# Fitting an antibody Fv to an acidic face of a DUF695 protein

This site on a DUF695 domain-containing protein from Rathayibacter is crowded with aspartates and glutamates, spread over strands and loops with a few aromatic rings between them. A binder has to cover that surface while paying the cost of stripping water from its carboxylates.

Target sequence: MSETFLEIHVPLTREPGAPEQADDDEYLFPWIDEIETLLAELEGPVEEYDSGEEWANADGEPEYLFFVTGGTEAELAAVARSVALLPSVPTGVYATMNDSAGETGEGAPVDIGL

Starting Fv: VH: QVQLQQSGPELVRPGASVKMSCKASGYTFTRYSMHWVKQRPGQALEWIGMILTSVGMATLNQKFRGKATLNVDKSSNTAYMQLSSLTSEDSAVYYCARFSFRSGYWGQGTTLTVSS VL: DIQMTQSPASLSASVGETVTITCRASENIGNELTWYQQKQGKSPQLLVYNANNLGEGVPSRFSGSGSGTQFSLKINSLQPEDFGGYFCQHGDNTPTTFGGGTKLEVK

Every structure here is modelled, and every change in binding reflects a prediction of the interface, with nothing measured. Binder residues are marked heavy or light and numbered sequentially along each chain.

At the start, heavy CDR-H2 runs along the target loop from E20 to D24, heavy F101 sits among target F5, Y49 and F67, and the light chain faces target E48 to E54. Each step makes one or more swaps in the parent sequence, the best design up to that point.

## Light G30→F

With light G30→F, predicted binding is about the same, and the parent sequence stays. The CDR-L1 glycine only grazes target A40 and E48. The phenylalanine rests against target A40 and E41, but light E32 loses its packing on target E48, so one contact may simply offset another.

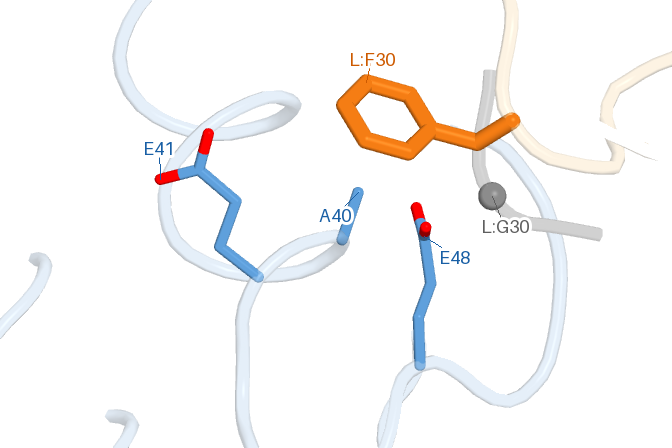
Light G30→F near target A40, E41 and E48, with the old side chain gray, the new one orange and target residues blue. Only one of the repeated predictions is pictured each time, with dashes for its possible hydrogen bonds; the description keeps to bonds found in a majority of the models.

## Light E32→R + light D92→F

Light E32→R + light D92→F ranks far worse and is dropped. Light E32 lies close to the like charges of target E36 and E48, so arginine looks reasonable, while light D92 in CDR-L3 hydrogen-bonds to target S51, which phenylalanine cannot do. The model cannot place this variant reliably, leaving the cause open.

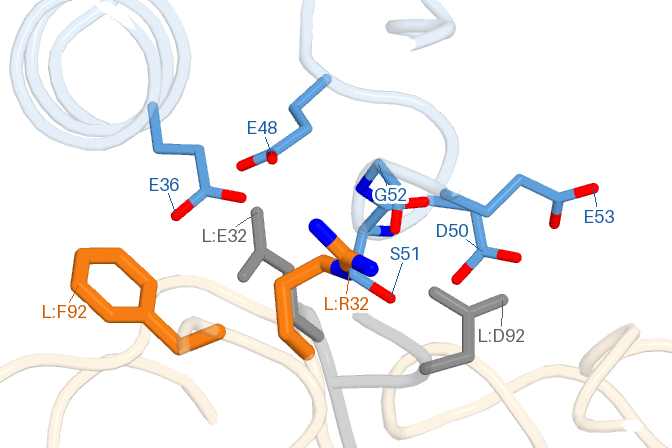
Light E32→R + light D92→F laid onto the parent's pose, near target E36, E48 and S51.

## Heavy Y32→W + heavy L52→W

Heavy Y32→W + heavy L52→W lowers predicted affinity, and neither is kept. In CDR-H1, position 32 gives up its packing on target W55. In CDR-H2, position 52 keeps target E54 but trades P62 for F29 and I32. Backbone bonds from heavy R31 to target A56 and from heavy S54 to target G60 disappear, suggesting that the larger rings displace these loops.

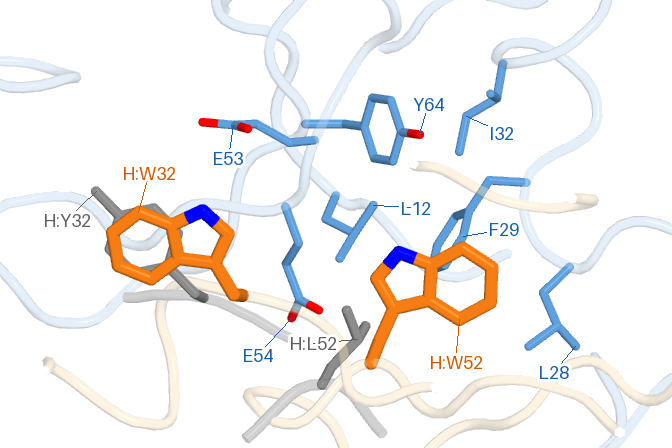
Heavy Y32→W + heavy L52→W among target F29, I32, E53 and E54.

## Heavy S33→P + light E32→F

Heavy S33→P + light E32→F strengthens the modelled interaction, and both enter the parent sequence. Proline packs on target E54, which the CDR-H1 serine hardly reaches. Phenylalanine covers target E48, D50 and S51 without the glutamate's negative charge, although light N50 loses its contacts with target Y49 and D50. Less repulsion and closer packing are plausible reasons, but the two contributions cannot be separated.

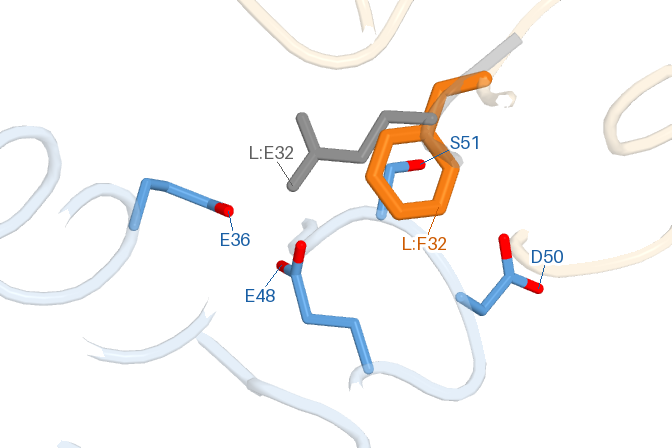
Light E32→F beside target E36, E48, D50 and S51.

## Heavy M57→S + heavy T59→L + heavy R102→K

The combination heavy M57→S + heavy T59→L + heavy R102→K ranks better and becomes the parent sequence. In CDR-H2, serine keeps the methionine's contact with target R14, and leucine lies against target D23 and Y27 where threonine meets D24. In CDR-H3, lysine bonds to the backbone of target S100, replacing arginine's bonds to target G102 and T104. Leucine against an aromatic ring is attractive chemistry, though no swap is isolated here.

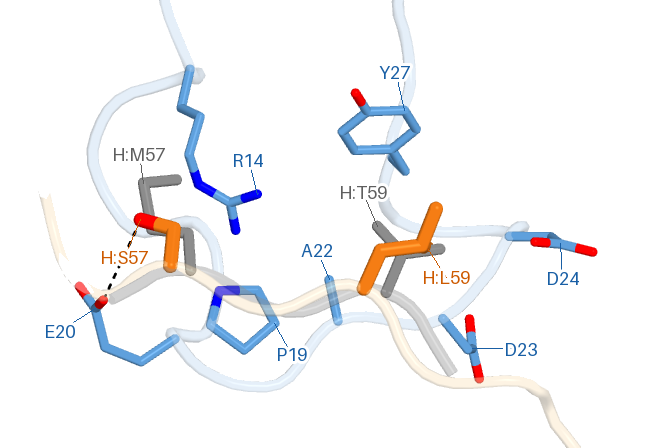
Heavy T59→L + heavy M57→S near target R14, D23, D24 and Y27.

## Heavy S100→Q + heavy F101→G

After heavy S100→Q + heavy F101→G, predicted binding is far weaker, and the pair is discarded. Heavy S100 only brushes target E53 and T104, whereas heavy F101 packs on target Y49 and D50. No dependable pose emerges. Glycine removes the ring and loosens CDR-H3, making it the likelier cause, but crowding by glutamine remains possible.

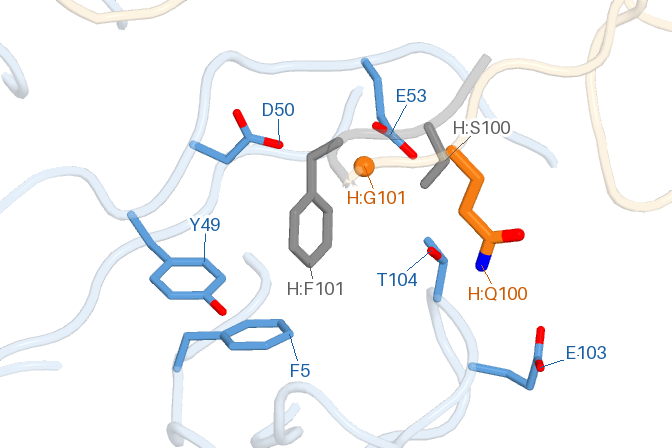
Heavy S100→Q + heavy F101→G laid onto the parent's pose, near target F5, Y49, D50 and E53.

## Heavy K102→Y + light D92→F

Heavy K102→Y + light D92→F makes the modelled interaction much weaker, so the parent sequence stands. The swaps remove the lysine that bonds to the backbone of target S100 and the aspartate that bonds to target S51. Taking that aspartate away from target D50 and E53 might ease repulsion, yet the complex has no reliable pose. Either ring could be responsible.

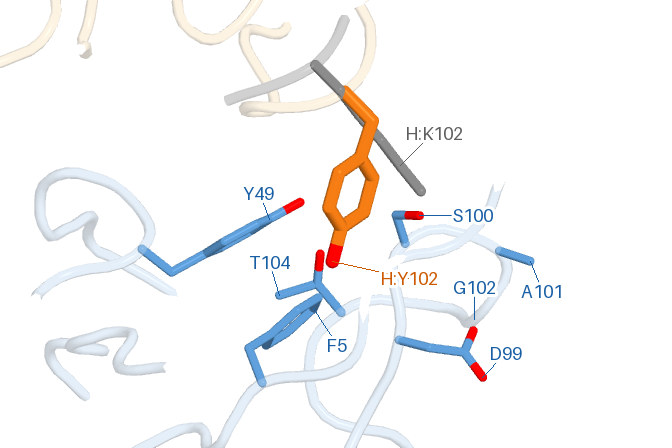
Heavy K102→Y near target S100, G102 and T104.

## Light F32→V + light T94→G

Light F32→V + light T94→G ranks worse and is not carried forward. Valine still touches target D50 and S51 but no longer reaches E48. In CDR-L3, glycine keeps a hydrogen bond to target E54, now through its backbone. Both swaps shrink side chains, so reduced coverage may explain the loss despite new contacts from heavy CDR-H3.

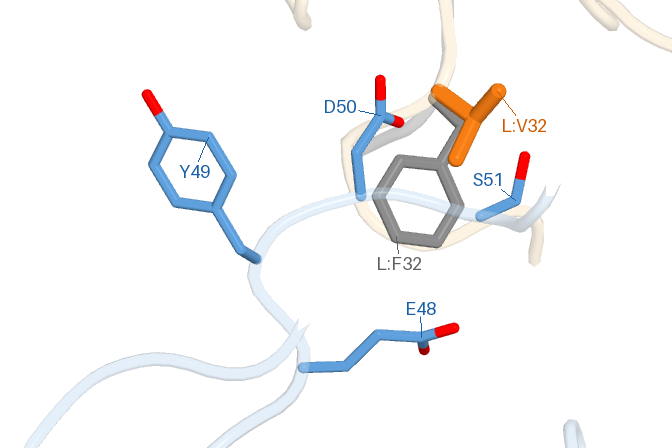
Light F32→V beside target E48, D50 and S51.

## Light T94→R

With light T94→R, predicted affinity is higher, and the arginine joins the parent sequence. Threonine's hydrogen bond to target E54 becomes a salt bridge. Heavy F101 also gains packing on target F67 and a backbone bond to target E53, while light D92 loses its bond to target S51. This swap stands alone, and the likely reason for the gain is a positive charge placed directly on a carboxylate.

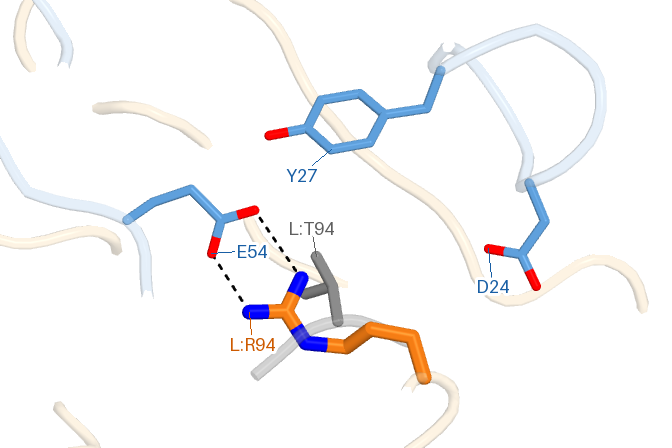
Light T94→R near target D24, Y27 and E54.

## Heavy V55→P + light D92→F

Predicted binding with heavy V55→P + light D92→F is far weaker, and both are set aside. The CDR-H2 proline packs on target P62 just as valine does. Light D92 now only skims target S51, and phenylalanine only skims target E36. Heavy S100 loses its bond to target E53, but these small changes do not account for so large a drop.

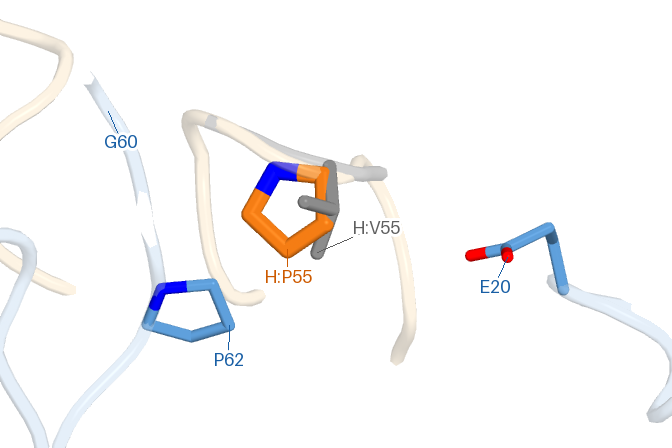
Heavy V55→P near target E20, G60 and P62.

## Heavy M50→H

Heavy M50→H ranks far worse, so methionine stays. Both side chains pack on target E54 from CDR-H2, and histidine adds a hydrogen bond to it. However, the salt bridge from light R94 to that same glutamate is lost. Histidine seems to compete for the carboxylate, replacing a charged pair with a less valuable bond.

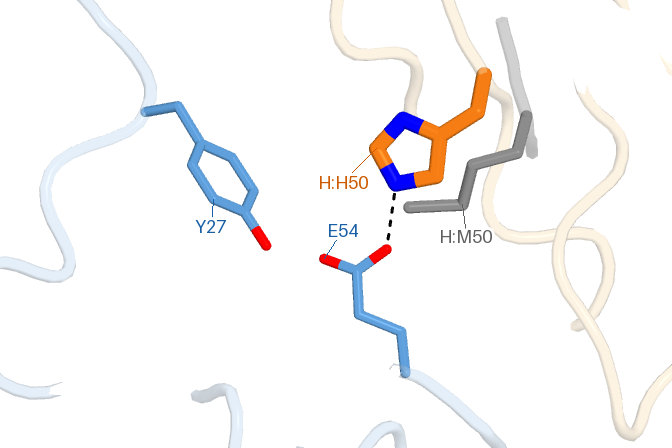
Heavy M50→H beside target Y27 and E54.

## Heavy S57→D + heavy A58→Y

With heavy S57→D + heavy A58→Y, the modelled interaction gets weaker, and the parent sequence is retained. Aspartate forms a salt bridge with target R14. Tyrosine keeps alanine's packing on target Q21 and its backbone bond to A22, but loses the one to E20. The bridge from heavy R65 to target E26 also goes. A poorer fit along this loop may outweigh the new charge pair.

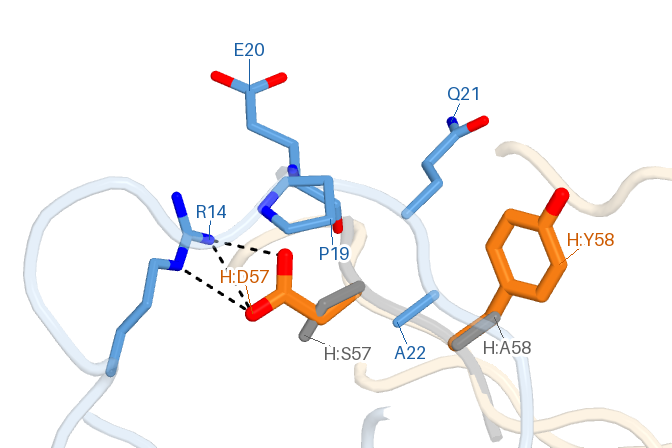
Heavy S57→D + heavy A58→Y along target R14, E20, Q21 and A22.

## Light P95→H

Light P95→H gives much lower predicted affinity and is left out. The CDR-L3 proline is only just in reach of target D24, and histidine has no consistent partner. Losses appear on the other chain, between heavy A58, L59 and R65 and target Q21, D23 and E26, respectively. Proline probably shapes its loop in a way that supports the neighbouring heavy chain.

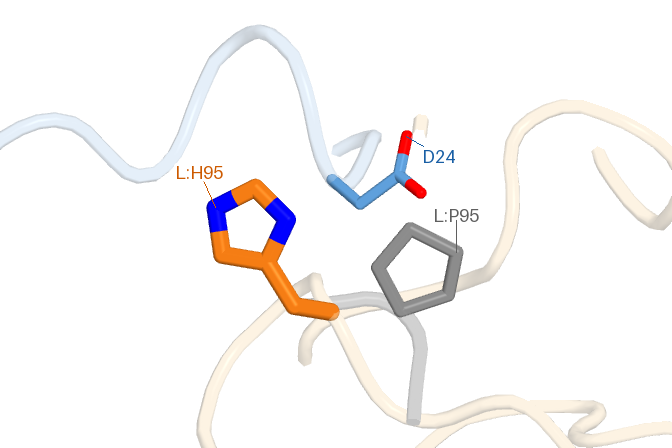
Light P95→H near target D24.

## Heavy G56→V

Heavy G56→V leaves predicted binding essentially unchanged, and glycine remains. Either residue at this CDR-H2 position makes only glancing contact with target E20. There appears to be room for valine, but little for it to hold.

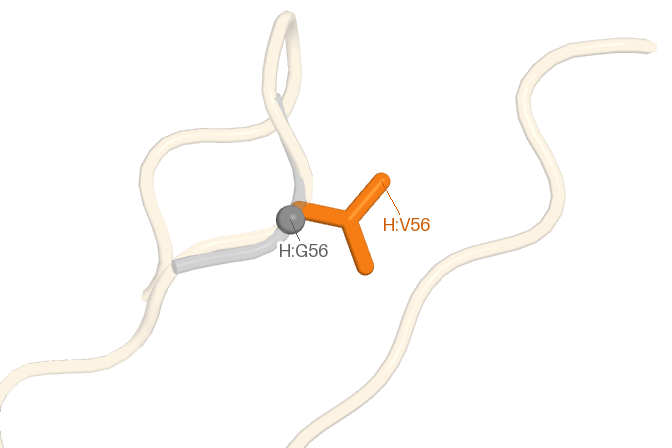
Heavy G56→V, with no target residue close enough to be drawn.

## Heavy Y32→H + heavy G56→H + light P95→K

Together, heavy Y32→H + heavy G56→H + light P95→K rank far worse, and none is adopted. Position 32 loses its hydrogen bond to target E103, and position 56 stays at the edge of target E20. Lysine makes a salt bridge with target D24, but the binder shifts on the target. The result fits a structural role for light P95, although the histidines may contribute.

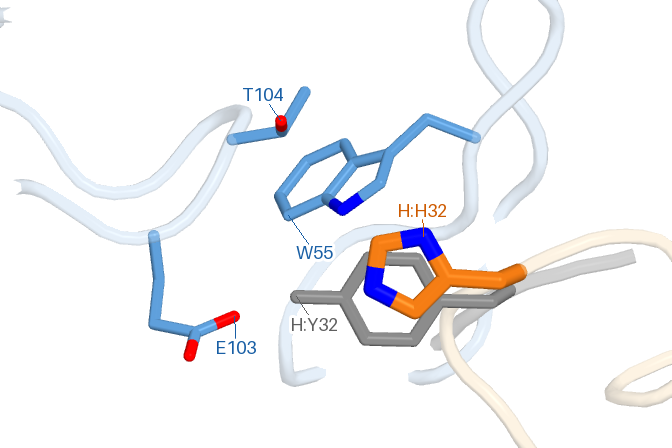
Heavy Y32→H near target W55, E103 and T104.

## Heavy A58→I + light N31→I

Heavy A58→I + light N31→I weakens predicted binding, and the parent sequence carries on. Like tyrosine at heavy 58, isoleucine keeps the contacts with target Q21 and A22 but lacks the backbone bond to E20. Light 31, in CDR-L1, has no lasting target contact before or after. The repeated loss suggests that bulk at heavy 58 hinders backbone pairing, though neither swap there is tested alone.

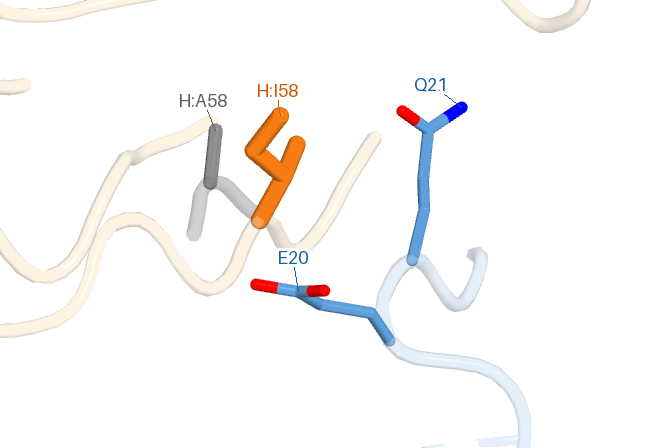
Heavy A58→I beside target E20 and Q21.

## Heavy V55→P + light D92→F + light N93→S

For heavy V55→P + light D92→F + light N93→S, predicted affinity is far lower, and all are dropped. Proline slips from target P62 to a faint contact with G60, and neither light-chain replacement engages the target. Heavy CDR-H3 loses contacts with target F5, E53 and G102. Every variant containing light D92→F ranks far worse, which makes it suspect, but it always comes with other swaps.

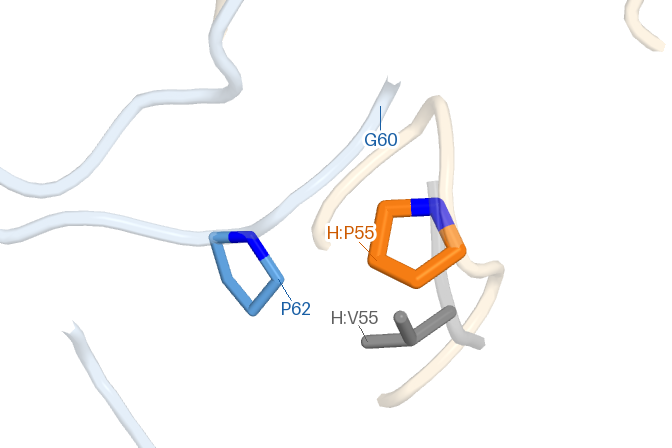
Heavy V55→P near target G60 and P62.

## Heavy S54→K

Heavy S54→K makes the modelled interaction far weaker, so serine is kept. This CDR-H2 serine nestles against target G60 and hydrogen-bonds to its backbone. With lysine, the model finds no trustworthy pose. Despite the acidic surroundings, the spot probably needs a short hydrogen-bonding side chain.

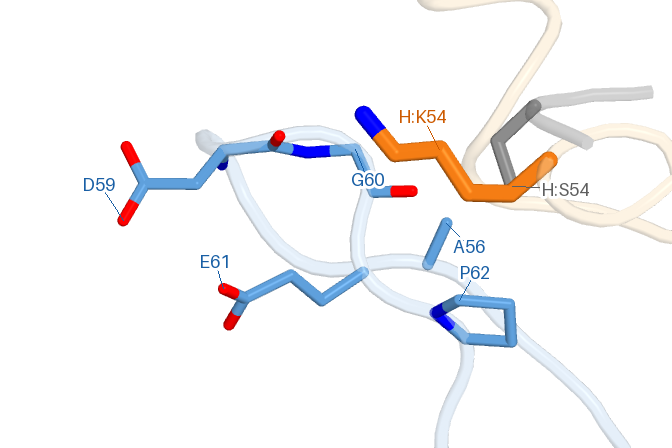
Heavy S54→K laid onto the parent's pose, near target D59, G60 and E61.

## The resulting design

The best design carries heavy S33→P + heavy M57→S + heavy T59→L + heavy R102→K + light E32→F + light T94→R. It ranks far better than the start, and its interface is predicted with confidence.

Final Fv: VH: QVQLQQSGPELVRPGASVKMSCKASGYTFTRYPMHWVKQRPGQALEWIGMILTSVGSALLNQKFRGKATLNVDKSSNTAYMQLSSLTSEDSAVYYCARFSFKSGYWGQGTTLTVSS VL: DIQMTQSPASLSASVGETVTITCRASENIGNFLTWYQQKQGKSPQLLVYNANNLGEGVPSRFSGSGSGTQFSLKINSLQPEDFGGYFCQHGDNRPTTFGGGTKLEVK

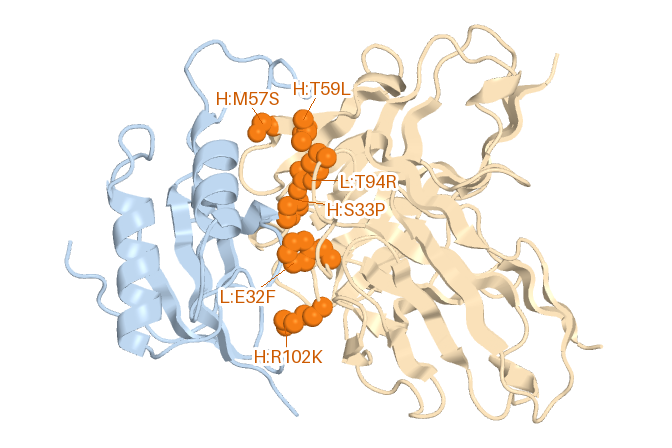
The whole final complex, with the target pale blue, the binder pale orange and side chains that differ from the start as orange spheres.

## What this target wants from a binder

The predictions favor a salt bridge from light R94 to target E54, with nonpolar heavy P33, M50 and L52 packed around that glutamate. They also favor aromatic cover from heavy F101 on target F5, Y49 and F67, and from light F32 on target E48, D50 and S51, though both preferences rest on combined swaps.

Where the binder meets target backbone, small residues do best in the models: heavy S54 at target G60, and heavy A58 at target E20 and A22. Heavy L59 covers target Y27, heavy R65 pairs with target D23 and E26, and heavy R31, Y32 and K102 hold the region from target W55 across to the G102 loop.

The predictions argue against histidine at heavy 50, lysine at heavy 54 and replacing light P95, and less directly against phenylalanine at light 92 or tryptophans at heavy 32 and 52. Extra bulk at light 30 or heavy 56 brings no clear gain. On this acidic face, a new salt bridge appears to help only when the surrounding loops keep their fit.